# Editing a nanobody against a GIN domain from Odoribacter splanchnicus

This site poses a problem of mixed chemistry: aromatic and aliphatic side chains lie among acids and bases on a surface of strands and loops. A binder has to cover the nonpolar parts without leaving buried charges unpaired. The target is an auto-transporter adhesin head GIN domain-containing protein from Odoribacter splanchnicus, and the binder is a nanobody. All structures and binding effects here come from prediction, with none measured at the bench.

Target sequence: MKTILLILTLIITNEVYSQTFKVSDLKIYGLSDEETQKKKKDGLGAKIELIFYEKSVKVIIYEQNGEIDDEVVLDQDDKNKNRYVNIQKDARSTLKIELTLNTIINYIHSATLSTSWKKVDSYGRSYKEGSIDITLKRD

Starting nanobody: QVQLQESGGGLVQAGGSLRLSCAASGSISSYGNVGWYRQAPGKQREFVAISDGPDPDLAGSVKGRFTISRDNAKNTVYLQMNSLEPEDTAVYYCNVFDPPKRYWGQGTQVTVSA

Computed backbone of the complex, before any changes:
């Protein structure tokens, strides 16, 4: 009885590691000055939670009221274990989300969350592109 | 957060017409990339139409038959499909790309019988 329950518990539960960060800086390209200032004002100090799985991370971005603003799962890079990426492409656009960890002896000191996009016209020419680079620091 | 709901799909005979609607729960901004995509069984999802950007466009296979439009006051994007052919049979998805976020609808089935 005890052994079977312990085995089932071990099989069902995955190791999950969670850390909470605050947005300490934003570098924004490809938006108007008004949009840039609004995103910096709303984004600075925002809570971000990283939930690590064996080969992926879930990124959760919170609003000030505690509700989830956005969440996305990024896959660990095969060659750089501190890098996680999600690339979404369609016929006219690319959205890339990248998390890069800054670690010291298995301790995550800070991180960069980069979102970049590109939109193309019918001739394949870029008509809108930009990025938001967010610096995450421990809370 | 934007949620998208497609409607207007169904069964139609070849040569017929359908109008697909995509209603958004939230503001579709003027900055969003709004369009329609489709996926037939066993095929990759393919571009159909885009109503945002410097030159609104349609896939070559649907030019002259399909029209895309949007009504920002109603938060709705439309795909008018005329002169339907059996090869137009697919699940049709609307998409909104308002960077840094992308939203997909759940799809609506269009079946064109010979």

Numbering runs sequentially along each chain, not by an antibody scheme. Every edit is in the binder, and each mutant is compared with the baseline, the leading design at that point.

At the start, the binder's CDR3 covers target L95, W117 and I132 and forms salt bridges with target D69 and D90. Framework Y37 and F47 meet the target's D90 to R92 stretch, while CDR1 and CDR2 reach its K119 and Y127.

## I50E and F97Y

Variant I50E/F97Y shows a predicted loss in affinity. In the baseline, CDR2 I50 grazes target R92, and CDR3 F97 rests against target S93, L95, W117 and K119. The mutant cannot be placed reliably, so its contacts are unknown. Burying a new carboxylate or hydroxyl could be costly.

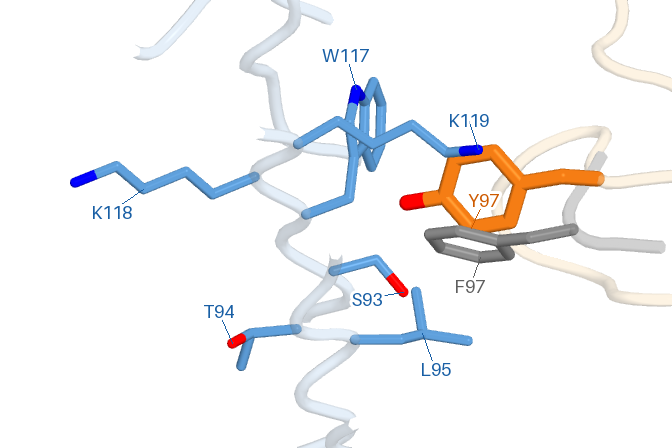
F97Y near target S93, L95, W117 and K119, with the old side chain gray, the new one orange and target residues blue. These views use one predicted model apiece and draw its polar contacts as dashes; a bond that most other predictions lack is treated as absent in the text.

## Y31F and P99R

The predicted summary for Y31F/P99R is a large setback. CDR1 Y31 lies against target E35 and hydrogen-bonds to K119 through its backbone, while CDR3 P99 touches target W117 and K119. No dependable pose emerges. Arginine may loosen the loop and bring positive charge near a lysine, though the lost hydroxyl could also matter.

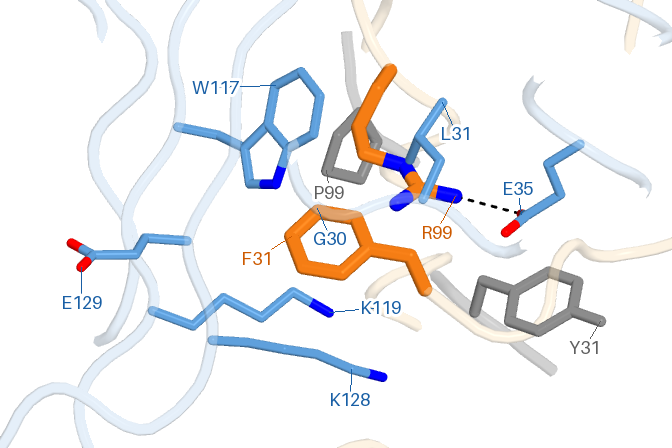
Y31F and P99R near target E35, W117, K119 and K128.

## I50F and D52N

Under I50F/D52N, predicted affinity moves downward. These CDR2 positions begin with marginal contacts to target R92 and Y127, respectively. The mutant's placement is uncertain, and such faint original contacts do not explain the loss.

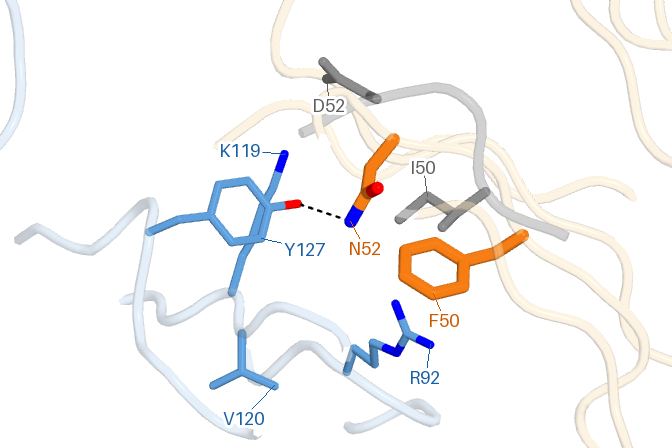
I50F and D52N near target R92, K119 and Y127.

## Y31D and R102F

Mutant Y31D/R102F is classified as affinity-enhancing in the prediction. D31 keeps the backbone hydrogen bond to target K119 and trades contact with E35 for a salt bridge to K128. In CDR3, R102 gives up its salt bridge to target D90 and hydrogen bond to S93, and F102 lies across Q88, K89, D90 and L95.

Binder N33 now hydrogen-bonds to D90 and S93, which may compensate for the departed arginine, and binder Y37 bonds to the target's A91 backbone. Either edit could drive the gain, and both enter the baseline.

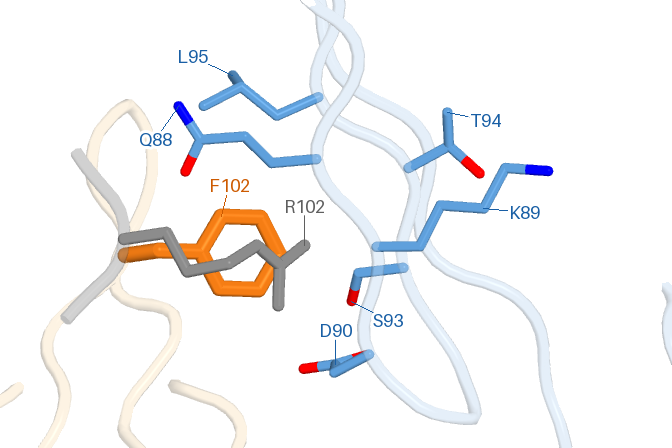
R102F among target Q88, K89, D90, S93 and L95.

## P99L and K101L

With P99L and K101L in place, predicted binding is much weaker than for the baseline. L99 keeps contact with target W117 and adds K128. In CDR3, K101 loses its salt bridge to target D70, and leucine only brushes D70 and L95. The missing charge pair and proline's lost rigidity are both plausible costs.

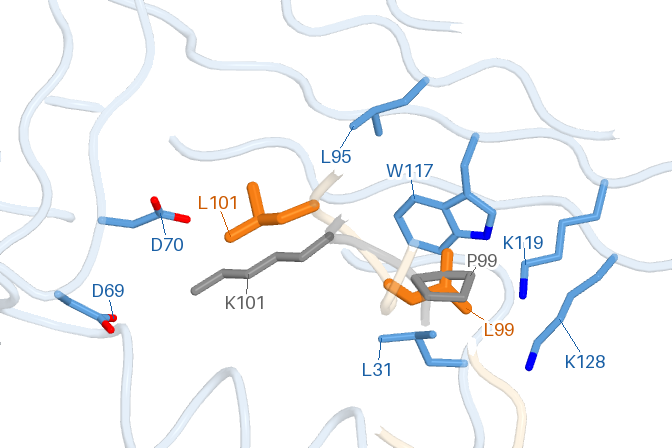
P99L and K101L near target D69, D70, L95, W117 and K128.

## D57E and N95S

Variant D57E/N95S shows essentially no predicted change in affinity. The longer acid in CDR2 turns a faint contact with target R92 into a salt bridge, while S95 in CDR3 loses asparagine's slight touch on target D90. The effects may cancel or both be small. The baseline stays.

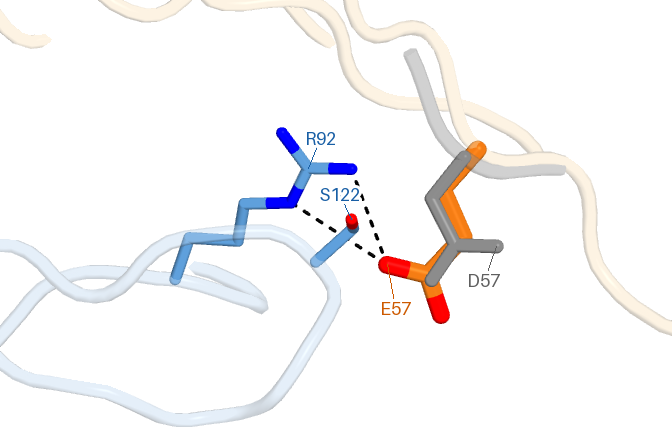
D57E near target R92 and S122.

## N33Q and P99K

For N33Q/P99K, the computed result is a large setback. In CDR1, N33 hydrogen-bonds to target D90, S93 and K119, but the longer glutamine misses K119. K99 touches target L31 and W117 while placing its positive charge near K128. Repulsion and the disturbed hydrogen bonds may outweigh a new salt bridge from binder D52 to K119.

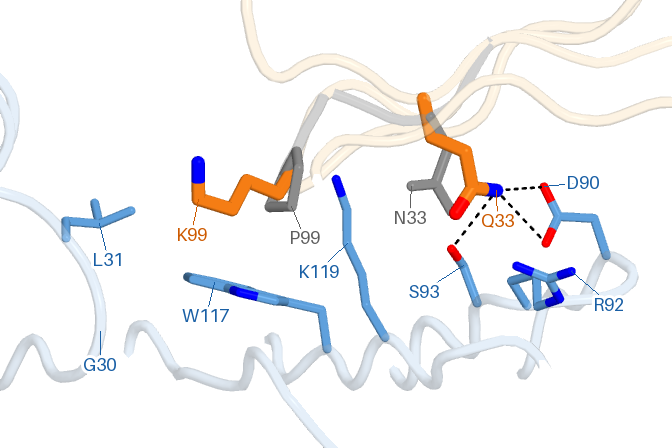
N33Q and P99K near target L31, D90, S93, W117 and K119.

## P56T and D57E

Under P56T/D57E, predicted affinity stays about level. CDR2 position 56 only skims target R92 with either side chain. E57 again pairs with R92, but hydrogen bonds from binder N33 to target D90 and from binder D55's backbone to R92 disappear. A new salt bridge need not bring a net gain, and neither edit is kept.

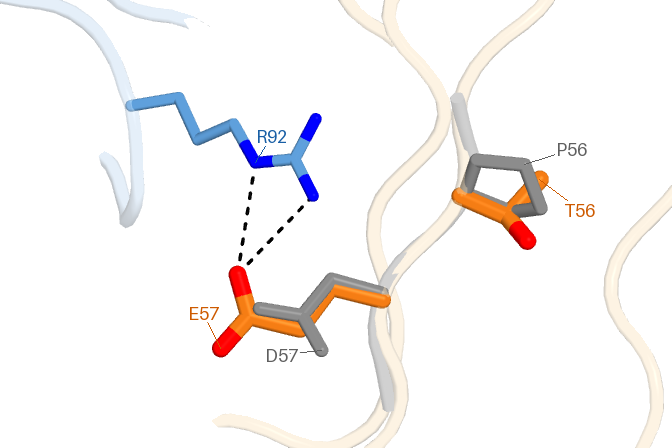
P56T and D57E beside target R92.

## G32Q and N33F

Mutant G32Q/N33F is predicted to be strongly affinity-reducing. Q32 loses glycine's light touch on target K119. F33 replaces asparagine's hydrogen bonds with packing against target W117, K119 and K128. The binder shifts, and its D31 loses both K119 and K128. This part of CDR1 seems to have little room for bulk.

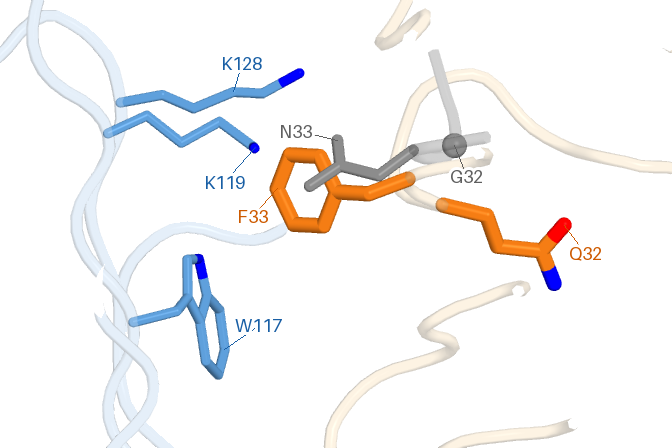
G32Q and N33F near target W117, K119 and K128, with the old binder laid onto the new pose.

## N33E and P99L

With N33E and P99L in place, binding is modelled as far weaker than for the baseline, and the pose is unresolved. Glutamate cannot donate hydrogen bonds as asparagine does and could repel target D90. The proline against target W117 is also gone, so the cause remains ambiguous.

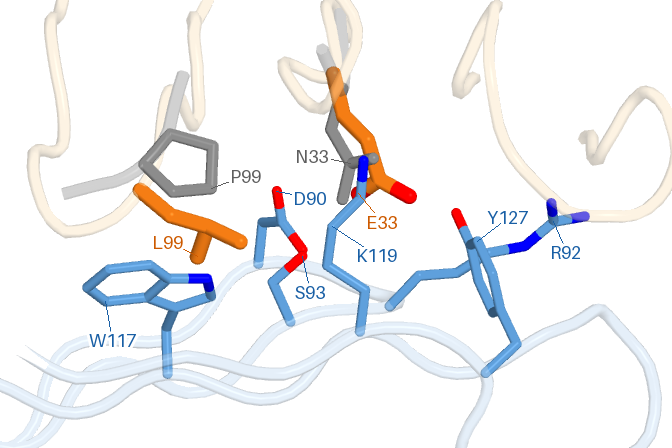
N33E and P99L near target D90, S93, W117 and K119, with the variant laid onto the earlier design's pose.

## G53E and P54I

Variant G53E/P54I shows a predicted gain in affinity. Neither CDR2 position holds a lasting target contact in the baseline. E53 forms salt bridges with target K119 and K128 and both hydrogen-bonds to and leans against Y127, which I54 also touches. An acid beside an aliphatic residue plausibly suits this patch of lysines and an aromatic ring. Both edits join the baseline.

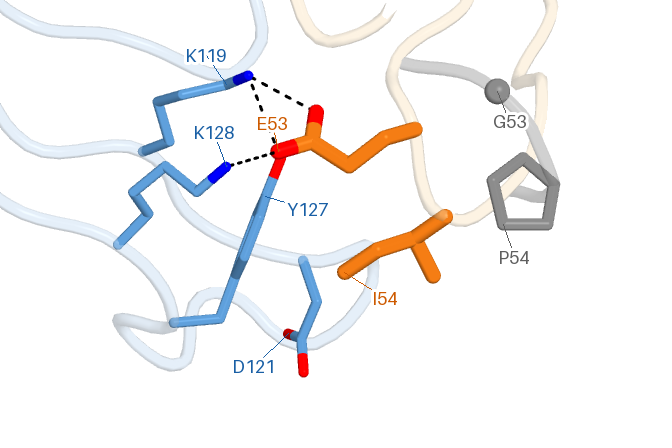
G53E and P54I near target K119, D121, Y127 and K128.

## E53P and I54L

The predicted summary for E53P/I54L is a setback. P53 drops all of glutamate's links to target K119, K128 and Y127, whereas L54 still meets Y127. Losing the acid is the likelier cause, although binder I50 also loses its packing against target D90 and A91.

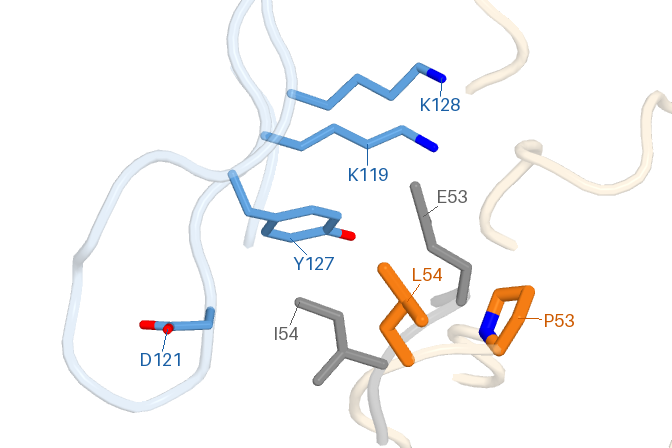
E53P and I54L near target K119, Y127 and K128.

## P99Y and P100Q

Under P99Y/P100Q, computed affinity moves downward. Y99 keeps target W117, adds L31 and hydrogen-bonds to E35. Q100 keeps W117 and I132 and swaps packing against target K39 for a hydrogen bond. The contacts do not account for the loss, but removing adjacent prolines may leave CDR3 less preorganized.

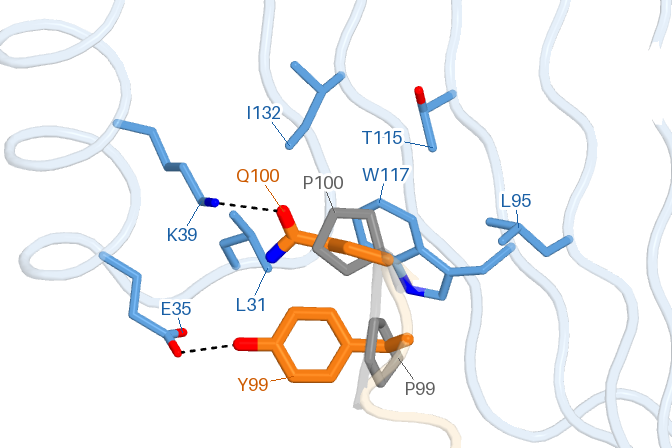
P99Y and P100Q near target L31, E35, K39, W117 and I132.

## V34M and D52T

Mutant V34M/D52T is classified as affinity-enhancing in the prediction. CDR1 position 34 stays clear of the target before and after. D52, which by now pairs with target R92 and hydrogen-bonds to Y127, gives way to a threonine that simply rests against R92. Binder I54 gains contact with target D121.

The contacts offer no clear explanation, though less crowding of acids in CDR2 or better internal packing might help. Both edits are carried forward.

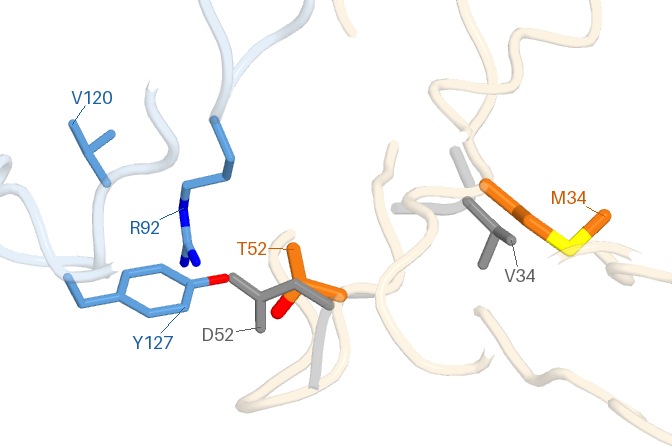
V34M and D52T, with target R92, V120 and Y127.

## I54P and D57L

With I54P and D57L in place, predicted binding is much weaker than for the baseline. P54 loses target D121 and only grazes Y127. D57, salt-bridged to target R92 in this baseline, becomes a leucine that merely touches it. Binder E53 also loses K119 and Y127, suggesting that position 54 helps position its neighbor.

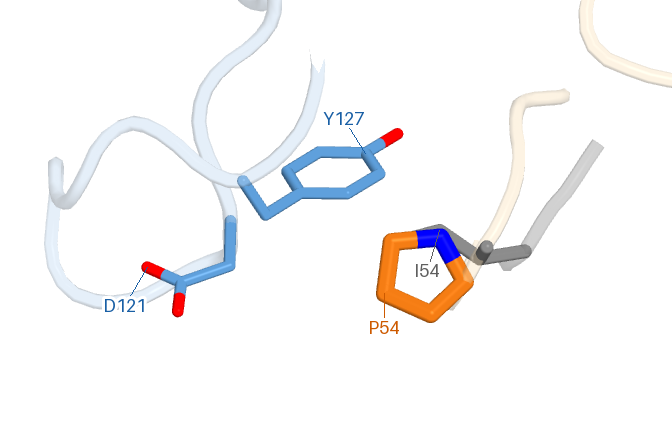
I54P near target D121 and Y127.

## D31E and P99W

Variant D31E/P99W shows a predicted loss in affinity. E31 retains aspartate's bonds to target K119 and K128. W99 spreads over target K39, W117 and I132, but binder F97 and P100 lose W117 and binder N33 loses K119. The indole may be displacing its neighbors.

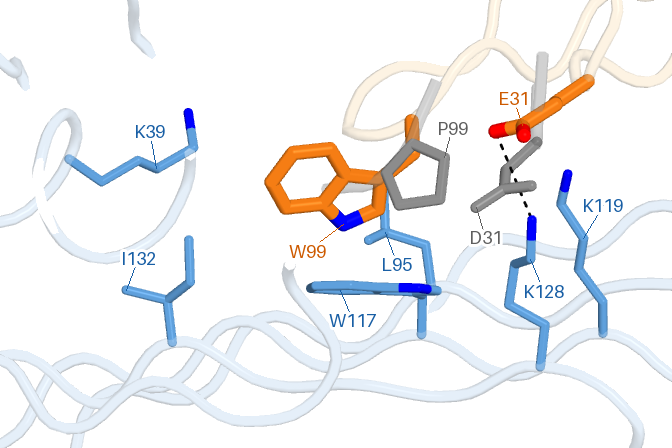
D31E and P99W near target K39, W117, K119, K128 and I132.

## D31W and E53Y

For D31W/E53Y, the prediction is a setback. W31 keeps the backbone bond to target K119 but replaces the K128 salt bridge with packing. Y53 loses glutamate's salt bridge to K119 and hardly reaches target Y127. Aromatic rings appear to be poor substitutes for acids beside these lysines.

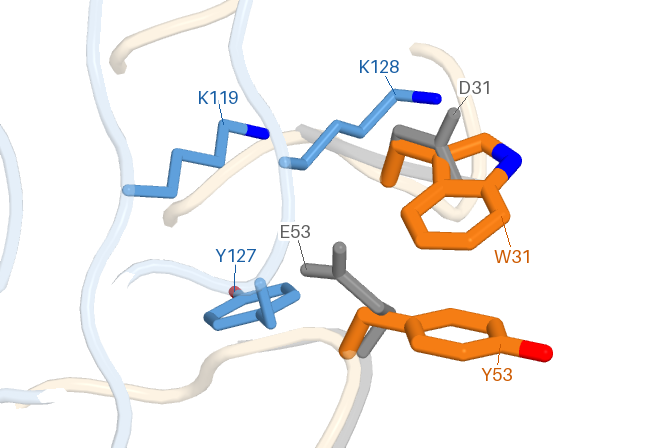
D31W and E53Y near target K119, Y127 and K128.

## The resulting design

The best design carries Y31D, V34M, D52T, G53E, P54I and R102F. Its predicted binding is far better than that of the start, and its interface is modelled with confidence.

Final nanobody: QVQLQESGGGLVQAGGSLRLSCAASGSISSDGNMGWYRQAPGKQREFVAISTEIDPDLAGSVKGRFTISRDNAKNTVYLQMNSLEPEDTAVYYCNVFDPPKFYWGQGTQVTVSA

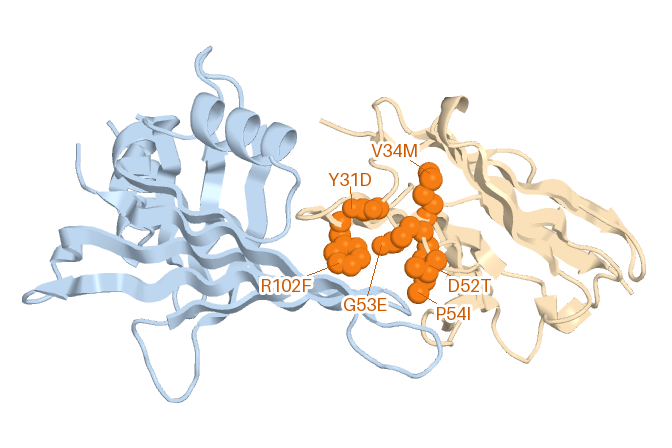
The whole final complex, with the target pale blue, the binder pale orange and side chains that differ from the start as orange spheres.

## What this target wants

Because edits come in pairs, single-position preferences are inferences. The predictions favor acids at binder positions 31 and 53, facing target K128 and K119, and an aliphatic residue at 54 against target D121 and Y127. They favor asparagine at 33, whose compact amide links target D90, S93 and K119.

In CDR3, the favored design sets F97, P99 and P100 around target W117, F102 over target Q88 to D90 and L95, and a positive K101 toward target D69 and D70. Binder Y37, F47, I50 and T52 cover the target's D90 to R92 stretch, with binder D55 and D57 pairing with R92. Lengthening the acid at 57 brings no evident benefit.

The predictions disfavor replacing P99, N33 or I50, since every mutant that does so fares worse. They also argue against removing the charges that face the target's lysines or its D70, and against adding bulk for extra contacts when it unseats neighboring residues.